Side-chain replacements in a nanobody against an acyl carrier protein

Our target is an acyl carrier protein from Eisenbergiella: METVQEKVIHLIQKIGVEEEVKPEASLMDDLGLESLQIYTMLSDLEILFSIRIPEKVLMRVDTVQDMVNEIQKILGVS

We start from this nanobody, numbered sequentially along its chain: EVQLVESGGGLVQPGGSLRLSCTASGMISSKNVMGWYRQAPGNQRELAATIISDGDLNYADSVKGRFTISRDKNTVYLQMNSLKPEDTAVYYCHLLLVDSNNYVSDYWGQGTQVTVSS

A model of the two together, with the target as the first chain:
């Protein structure tokens, strides 16, 4: 059983990021994800959590934790 | 332990309608997502329609305007109208729970066959 945060980290790690994915890591600057990989990540997260994630959410997302926070907001959890 | 009980599948002609239902037995957290995934032969399981406990809906583009998801407490319904042969699949009820410590668990139904054929 994993938390929302653990599930997000695990999914991002599977994209092919070799270093440990930490909540404070920037998706682009620290983890090196490019635009296509980020949109693929969104699609995979939508499937994982059975939610819709509007693309405008990316305007508020820099770090892994930012993405976790947005998903928690959509799910109605803190 | 949560169990999901599905019903409502069957054989229908193109343009017809079916209504699926799924009831979650047991105690479930107030923060959850319920809905339906489907899997046609040779394909990956895909999301069809889901509803979050706050009422927000999510539909696959391929079913928008034809499928309607609704919910009454622990029972979710999928009204499927204007059915097409490409809707033929096993439909699985899905329940995603998020507890007060943000732990995620998920449960799947046994699947119910929907066949759209003349």
């Amino acid at each position: 059983m994993e938390t929302v945060q653990e599930k997000v980290i695990h999914l991002i790690q599977k994209i092919g990021v070799e270093e440990e994915v930490k909540p404070e890591a920037s998706l682009m600057d620290d983890l090196g994800l490019e635009s296509l990989q980020i949109y693929t990540m969104l699609s995979d997260l939508e499937i994982l959590f059975s939610i819709r994630i509007p693309e405008k959410v990316l305007m508020r997302v820099d770090t892994v934790q930012d993405m976790v926070n947005e998903i928690q907001k959509i799910l109605g959890v803190s | 332990e949560v169990q999901l009980v599905e019903s409502g599948g069957g054989l229908v002609q193109p343009g017809g309608s079916l209504r699926l239902s799924c009831t979650a037995s047991g105690m479930i957290s107030s923060k959850n997502v319920m809905g339906w995934y489907r899997q046609a032969p040779g394909n990956q399981r895909e999301l069809a329609a889901t509803i979050i406990s706050d009422g927000d809906l999510n539909y696959a583009d391929s079913v928008k305007g034809r499928f309607t998801i609704s919910r009454d407490k622990n029972t979710v319904y999928l009204q499927m109208n204007s059915l097409k042969p490409e809707d033929t699949a096993v439909y699985y009820c899905h329940l995603l729970l998020v507890d007060s410590n943000n732990y995620v668990s998920d449960y799947w139904g046994q699947g119910t066959q929907v066949t759209v054929s003349s």

All structures and binding effects here are computed predictions, not measurements.

We begin with I52→V + N102→T + Y103→F in the binder. I52, in CDR2, rests against target I51. In CDR3, N102 hydrogen-bonds to the backbone of target V4 and S78, and Y103 lies along target M1, E2 and T3. Together, these replacements are expected to weaken binding. The variant has no reliably modelled position on the target, so we cannot trace the loss to a contact or a single replacement. The starting design remains our parent, the best so far and the basis for the next step.

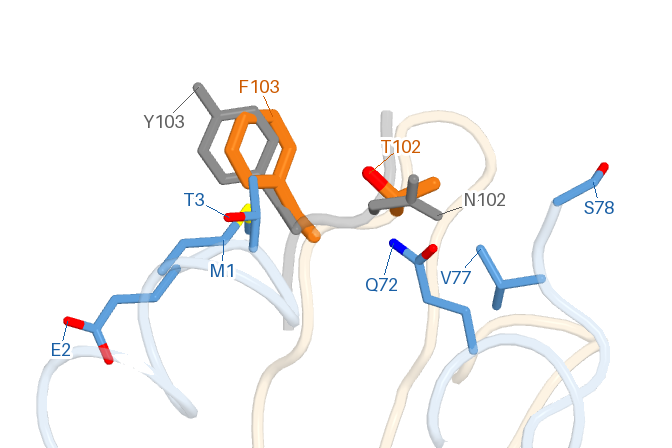
Binder N102→T + Y103→F near target M1, E2, T3 and S78, with old side chains gray, new ones orange and target residues blue. Only one of the repeated predictions is pictured each time, with dashes for its possible hydrogen bonds; only those that persist from model to model count as bonds in the text.

Next is K31→G in CDR1, where the lysine leans on target G76 and V77 and hydrogen-bonds to the G76 backbone. When introduced into this binder, K31→G is predicted to improve binding. Glycine only grazes target L75 and G76, and binder N102 loses its bond to target S78. However, binder I52 now reaches target I74 and L75, and binder V98 meets target V4. Removing the long side chain may let these hydrophobic surfaces settle together. This becomes the parent.

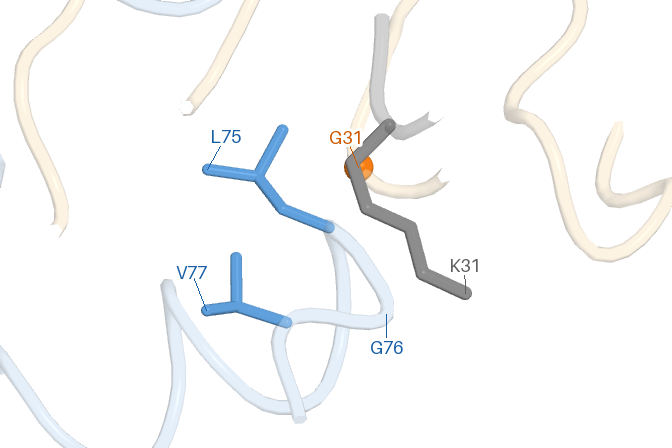
Binder K31→G beside target L75, G76 and V77.

Now take N58→E in CDR2, where the asparagine sits against target R52. This replacement is expected to lower affinity for the target. The glutamate does form a salt bridge with R52, but binder I52 loses touch with target I74 and L75. Perhaps the charge pair cannot repay the cost of stripping water from it and disturbing the nearby packing. We keep N58.

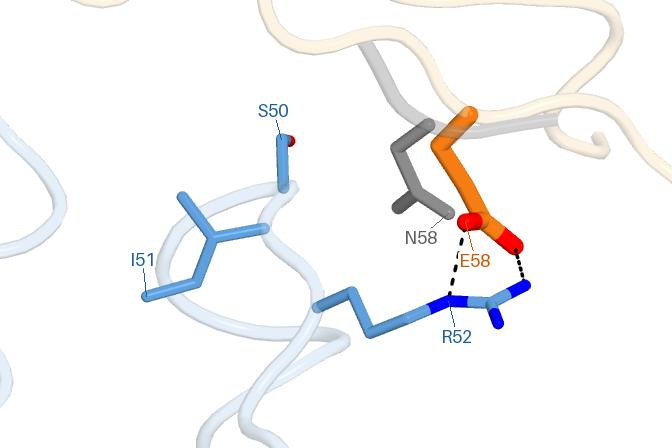
Binder N58→E with target S50, I51 and R52.

The next step is T50→G + I52→M + L96→F. Binder T50 hydrogen-bonds to the backbone of target S50, binder I52 contacts target I51, I74 and L75, and L96 in CDR3 meets target F49. Bearing these replacements, the binder is predicted to bind far less strongly. No dependable complex emerges. Losing the threonine hydroxyl or crowding either hydrophobic site could be responsible, and the parent stands.

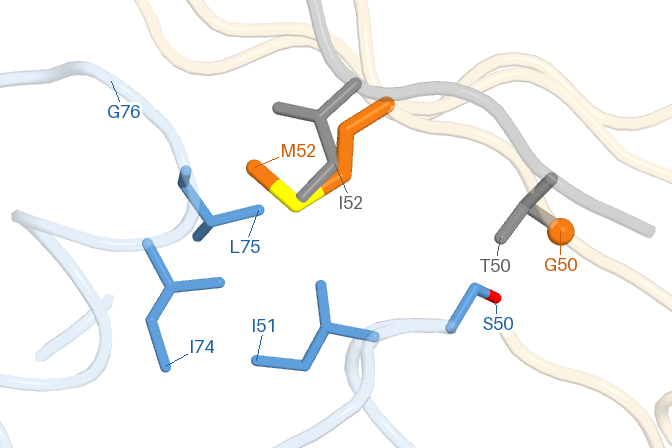
Binder T50→G + I52→M among target S50, I51, I74 and L75.

Within CDR3, we try L96→T + N102→T. The leucine touches target F49, while the asparagine pairs its backbone with that of target V4. This combination is expected to weaken binding. T102 keeps the backbone bond, but T96 makes no lasting contact, and binder I52 slips off target L75. Threonine is plausibly too short and polar to cover F49, though the two replacements are not tested apart. Neither is kept.

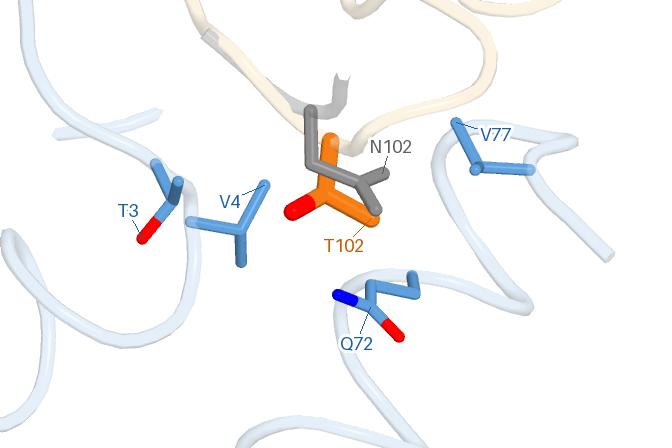
Binder N102→T near target T3, V4, Q72 and V77.

Then comes S30→T + N102→L. S30, in CDR1, has no steady partner, and binder N102 has its backbone bond to target V4. When introduced together, these replacements improve predicted binding. L102 preserves that bond and adds contact with target V77, which T30 also brushes, although binder I52 leaves target I74 and L75. More nonpolar surface around V77 may explain the gain, but we cannot divide the credit. Both go into the parent.

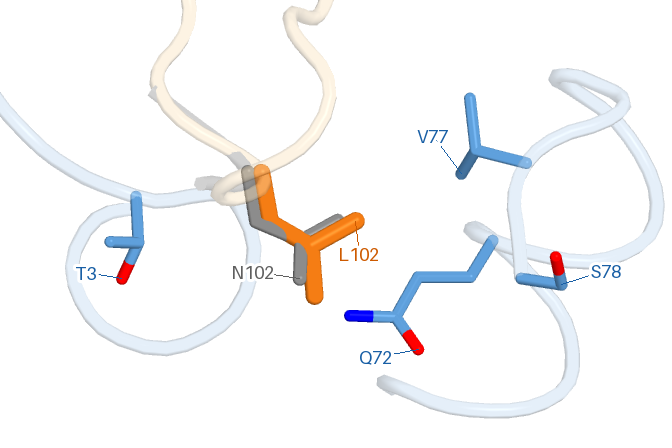
Binder N102→L near target T3, Q72, V77 and S78.

Consider H94→F + V104→R, both in CDR3. H94 lightly touches target S50. V104 shares a backbone hydrogen bond with target E2 and nestles against target V4 and K7. This pair is expected to lower affinity sharply, and the variant cannot be placed with confidence. Arginine would bring bulk and positive charge close to K7, and phenylalanine offers the S50 hydroxyl no ordinary hydrogen bond. Either might hurt, and we leave both behind.

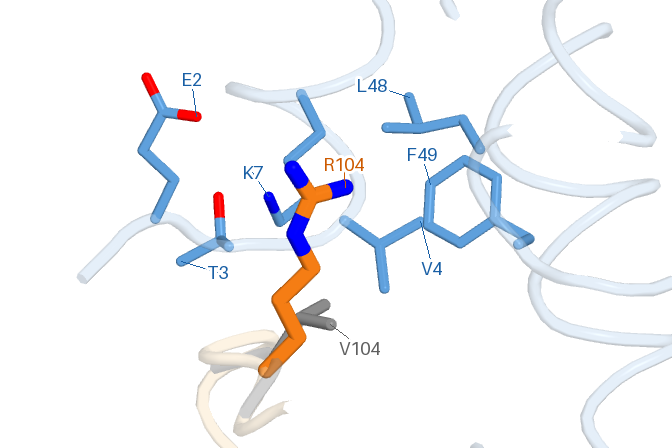
Binder V104→R, overlaid on the parent's pose, with target E2, V4, K7 and F49.

We move to T50→E + V98→I + V104→M. Binder T50 bonds to the backbone of target S50, V98 in CDR3 touches target V4 and V77, and binder V104 contacts target E2, V4 and K7. With these replacements, the binder is modelled as binding much less strongly. There is no trustworthy structure to inspect. All three side chains grow and one gains a charge, so a poor fit is a reasonable guess. The parent is unchanged.

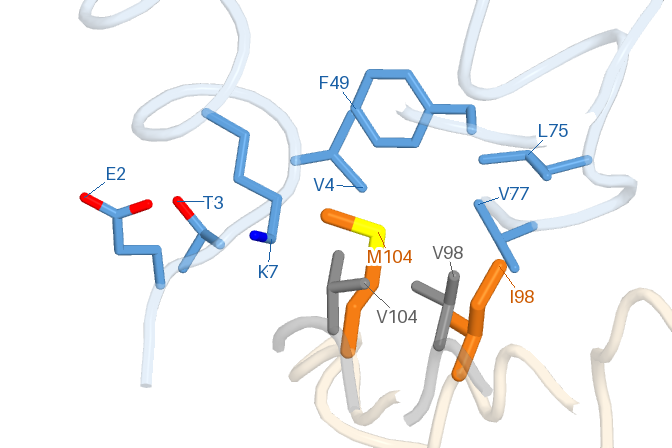
Binder V98→I + V104→M, overlaid on the parent's pose, with target V4, K7, F49 and V77.

What about Y103→W, at the binder tyrosine that lies along target M1, E2 and T3? Y103→W is expected to weaken binding. Tryptophan touches the same residues, so the contacts do not explain the loss. We stay with the parent.

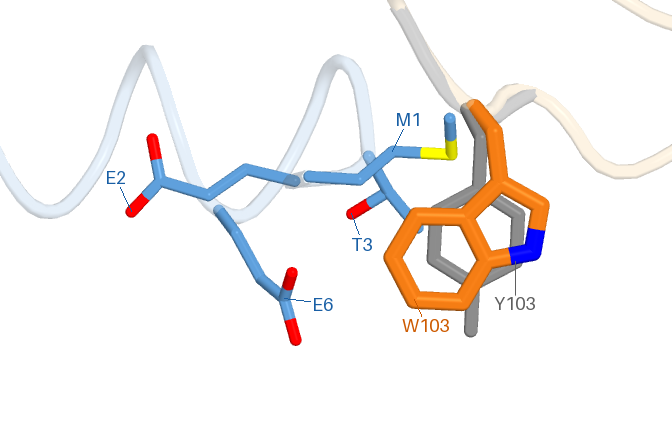
Binder Y103→W alongside target M1, E2, T3 and E6.

At the same position, Y103→G removes the side chain that meets target M1, E2 and T3. In this binder, it is predicted to impair binding severely. Glycine keeps only a faint touch on those residues. The target's N-terminus probably needs a side chain to lie against, and glycine may also loosen the loop between the backbone bonds at binder positions 102 and 104. It is not carried forward.

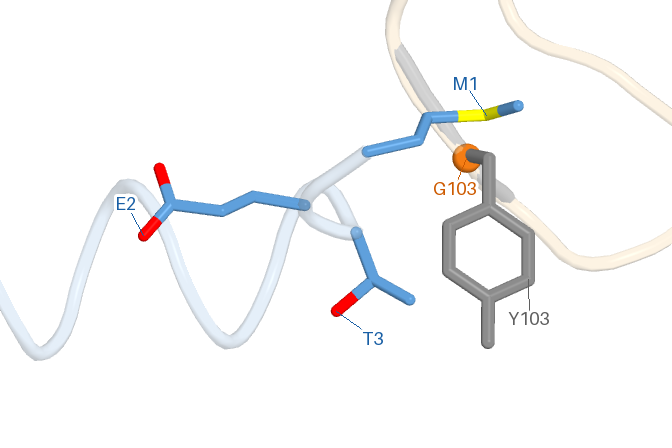
Binder Y103→G alongside target M1, E2 and T3.

Our next step is N32→Y + Y59→D + L96→Y. N32 in CDR1 grazes target L75, Y59 in CDR2 has no steady target contact, and binder L96 rests on target F49. This set is expected to lower affinity greatly. No convincing bound arrangement appears. Aromatic rings may be too large at 32 and 96, though the new charge at 59 could also matter. All three are dropped.

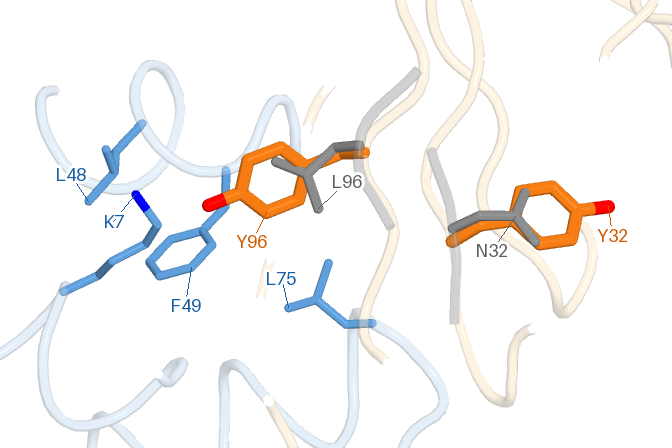
Binder N32→Y + L96→Y with target K7, L48, F49 and L75.

Back in CDR2, I52→T changes a residue that now contacts target I51. Bearing this replacement, the binder is predicted to bind more strongly. Threonine itself only skims target I51 and I74. But binder N32 gains a backbone-to-backbone hydrogen bond with target L75, and binder N58 now lies against target I51 and bonds to its backbone. The smaller, more polar residue seems to let its neighbors close in. T52 joins the parent.

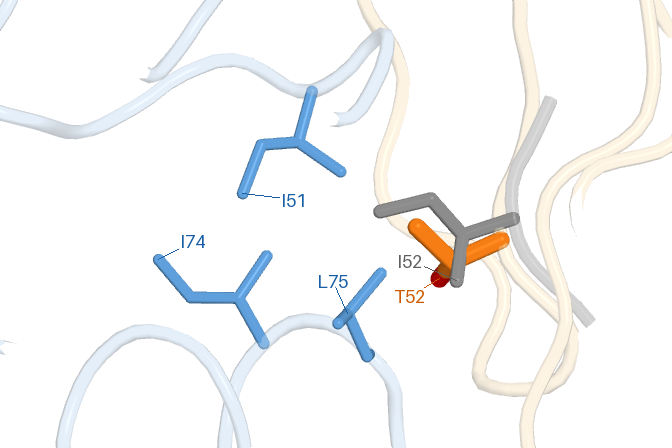
Binder I52→T beside target I51, I74 and L75.

From there we try G31→L + G55→D + L96→F. Binder G31 lightly touches target L75, G76 and V77, G55 in CDR2 has no regular partner, and binder L96 meets target F49. These replacements are expected to weaken binding by a wide margin, and the bound position becomes uncertain. Restoring bulk at 31 may undo the benefit of glycine, and phenylalanine may crowd F49, but nothing here isolates a cause. We retain the parent.

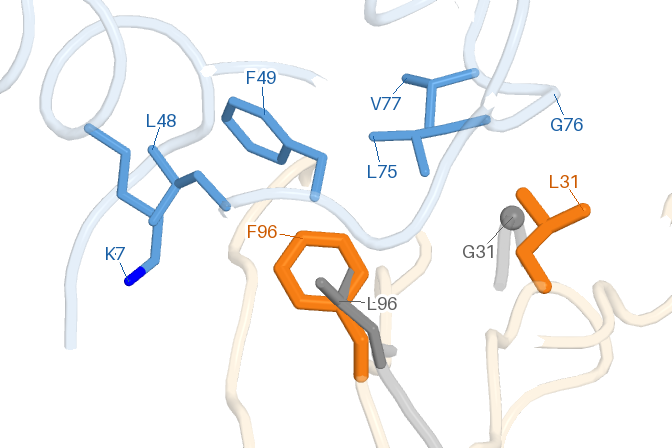
Binder G31→L + L96→F with target F49, L75, G76 and V77.

Next comes D56→Y + Y103→K. D56, in CDR2, just reaches target I74, and binder Y103 covers target M1, E2 and T3. When introduced together, they have essentially no effect on predicted binding. Y56 finds no steady contact. K103 lies against M1 and T3 and hydrogen-bonds to the M1 backbone, while binder L102 loses target V77. Lysine's long hydrocarbon stem may stand in for the ring, or gains and losses may cancel. The parent stays as it is.

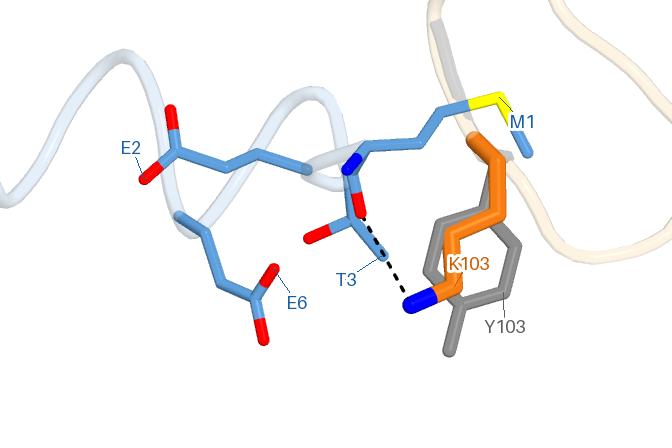
Binder Y103→K near target M1, E2, T3 and E6.

Now we have N32→S + Y103→K + D106→V. Binder N32 pairs its backbone with target L75, Y103 lies along the target's first three residues, and D106 in CDR3 has no lasting contact. This combination is expected to raise affinity. S32 keeps the backbone bond, K103 contacts target M1 and T3, and V106 still has no steady partner. Binder H94 gains a hydrogen bond to target S50, while binder L102 leaves target V77. Since lysine brought no net gain in the previous pairing, S32 or V106 may contribute, perhaps by adjusting how the loops sit. All three enter the parent.

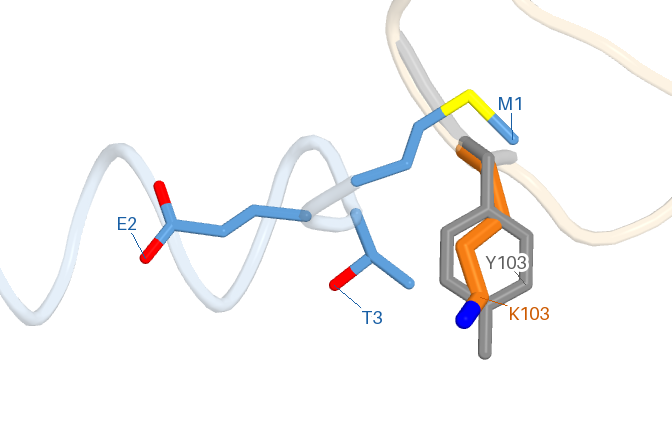
Binder Y103→K near target M1, E2 and T3.

We then make L96→M alone, at the binder leucine facing target F49. With methionine there, the binder is predicted to bind less strongly. M96 still touches F49, and binder L102 regains target V77, but S53 in CDR2 loses a hydrogen bond that the parent makes to the backbone of target L75. Leucine's branched shape may seat the interface better than a longer, flexible chain. We keep leucine.

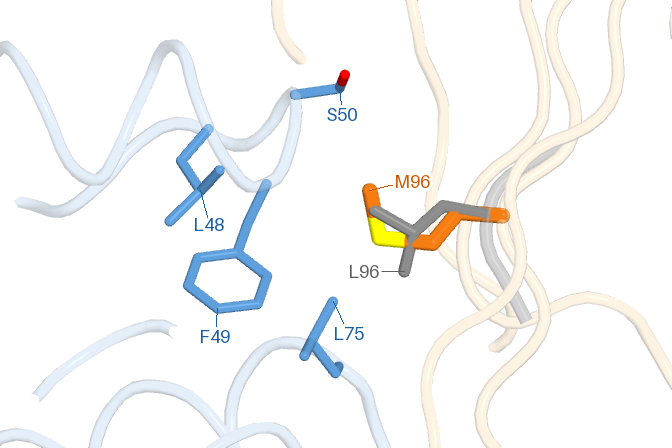
Binder L96→M with target L48, F49, S50 and L75.

Now consider V104→A, where the binder's valine bonds to the backbone of target E2 and touches target V4 and K7. V104→A is expected to weaken binding. Alanine holds the backbone bond and the K7 contact but no longer reaches V4, and binder S53 loses its bond to target L75. Valine's methyl groups probably fill space that alanine leaves open, so valine stays.

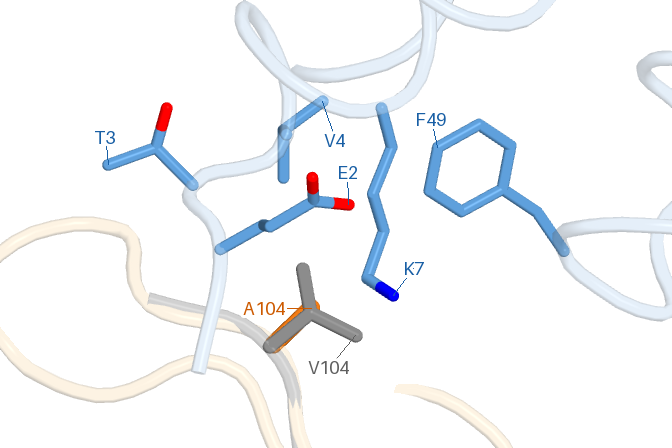
Binder V104→A with target E2, V4, K7 and F49.

In CDR1, S32→L changes the residue whose backbone pairs with target L75. When introduced into this binder, it is predicted to impair binding greatly. Leucine loses that bond and only brushes target L75 and V77. The bond from binder S53 to L75 also goes, although binder L102 recovers contact with V77. A bulky side chain likely holds the backbones apart, and we keep serine.

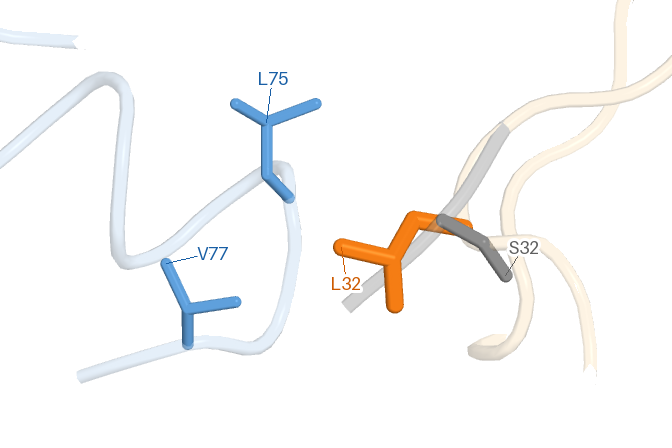
Binder S32→L beside target L75 and V77.

The best design overall therefore carries S30→T + K31→G + N32→S + I52→T + N102→L + Y103→K + D106→V. It is predicted to bind far better than the starting nanobody, with a confidently modelled interface.

Here is its sequence: EVQLVESGGGLVQPGGSLRLSCTASGMISTGSVMGWYRQAPGNQRELAATITSDGDLNYADSVKGRFTISRDKNTVYLQMNSLKPEDTAVYYCHLLLVDSNLKVSVYWGQGTQVTVSS

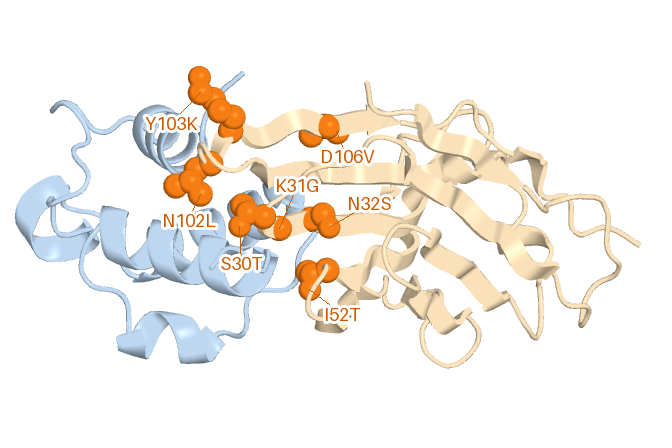
The whole final complex, with the target pale blue, the binder pale orange and side chains that differ from the start as orange spheres.

So what does this target want from a binder? At its N-terminus, the predictions favor a CDR3 whose positions 102 and 104 pair backbones with target V4 and E2. They favor valine at 104 against target V4 and K7, and tyrosine or lysine at 103 along target M1 and T3. Leucine at binder position 96 is the preferred partner for target F49, while binder V98 spans target V4 and V77.

Near target L75 and G76, the predictions favor small binder residues, glycine at 31, serine or asparagine at 32 and threonine at 52, apparently so that positions 32 and 53 can hydrogen-bond to the L75 backbone. Around target S50 and I51, the favored design retains hydrogen bonds from binder T50, N58, H94 and framework Y37, although only N58 is tested alone.

In the binder, the predictions argue against bulk at 31 and 32, glutamate at 58, methionine at 96, glycine or tryptophan at 103, and alanine at 104. Aromatic rings at 96 and long side chains at 104 also look unfavorable, though we see them only in combination. Above all, they favor side chains that cover the target's hydrophobic patches while leaving room for hydrogen bonds to its backbone.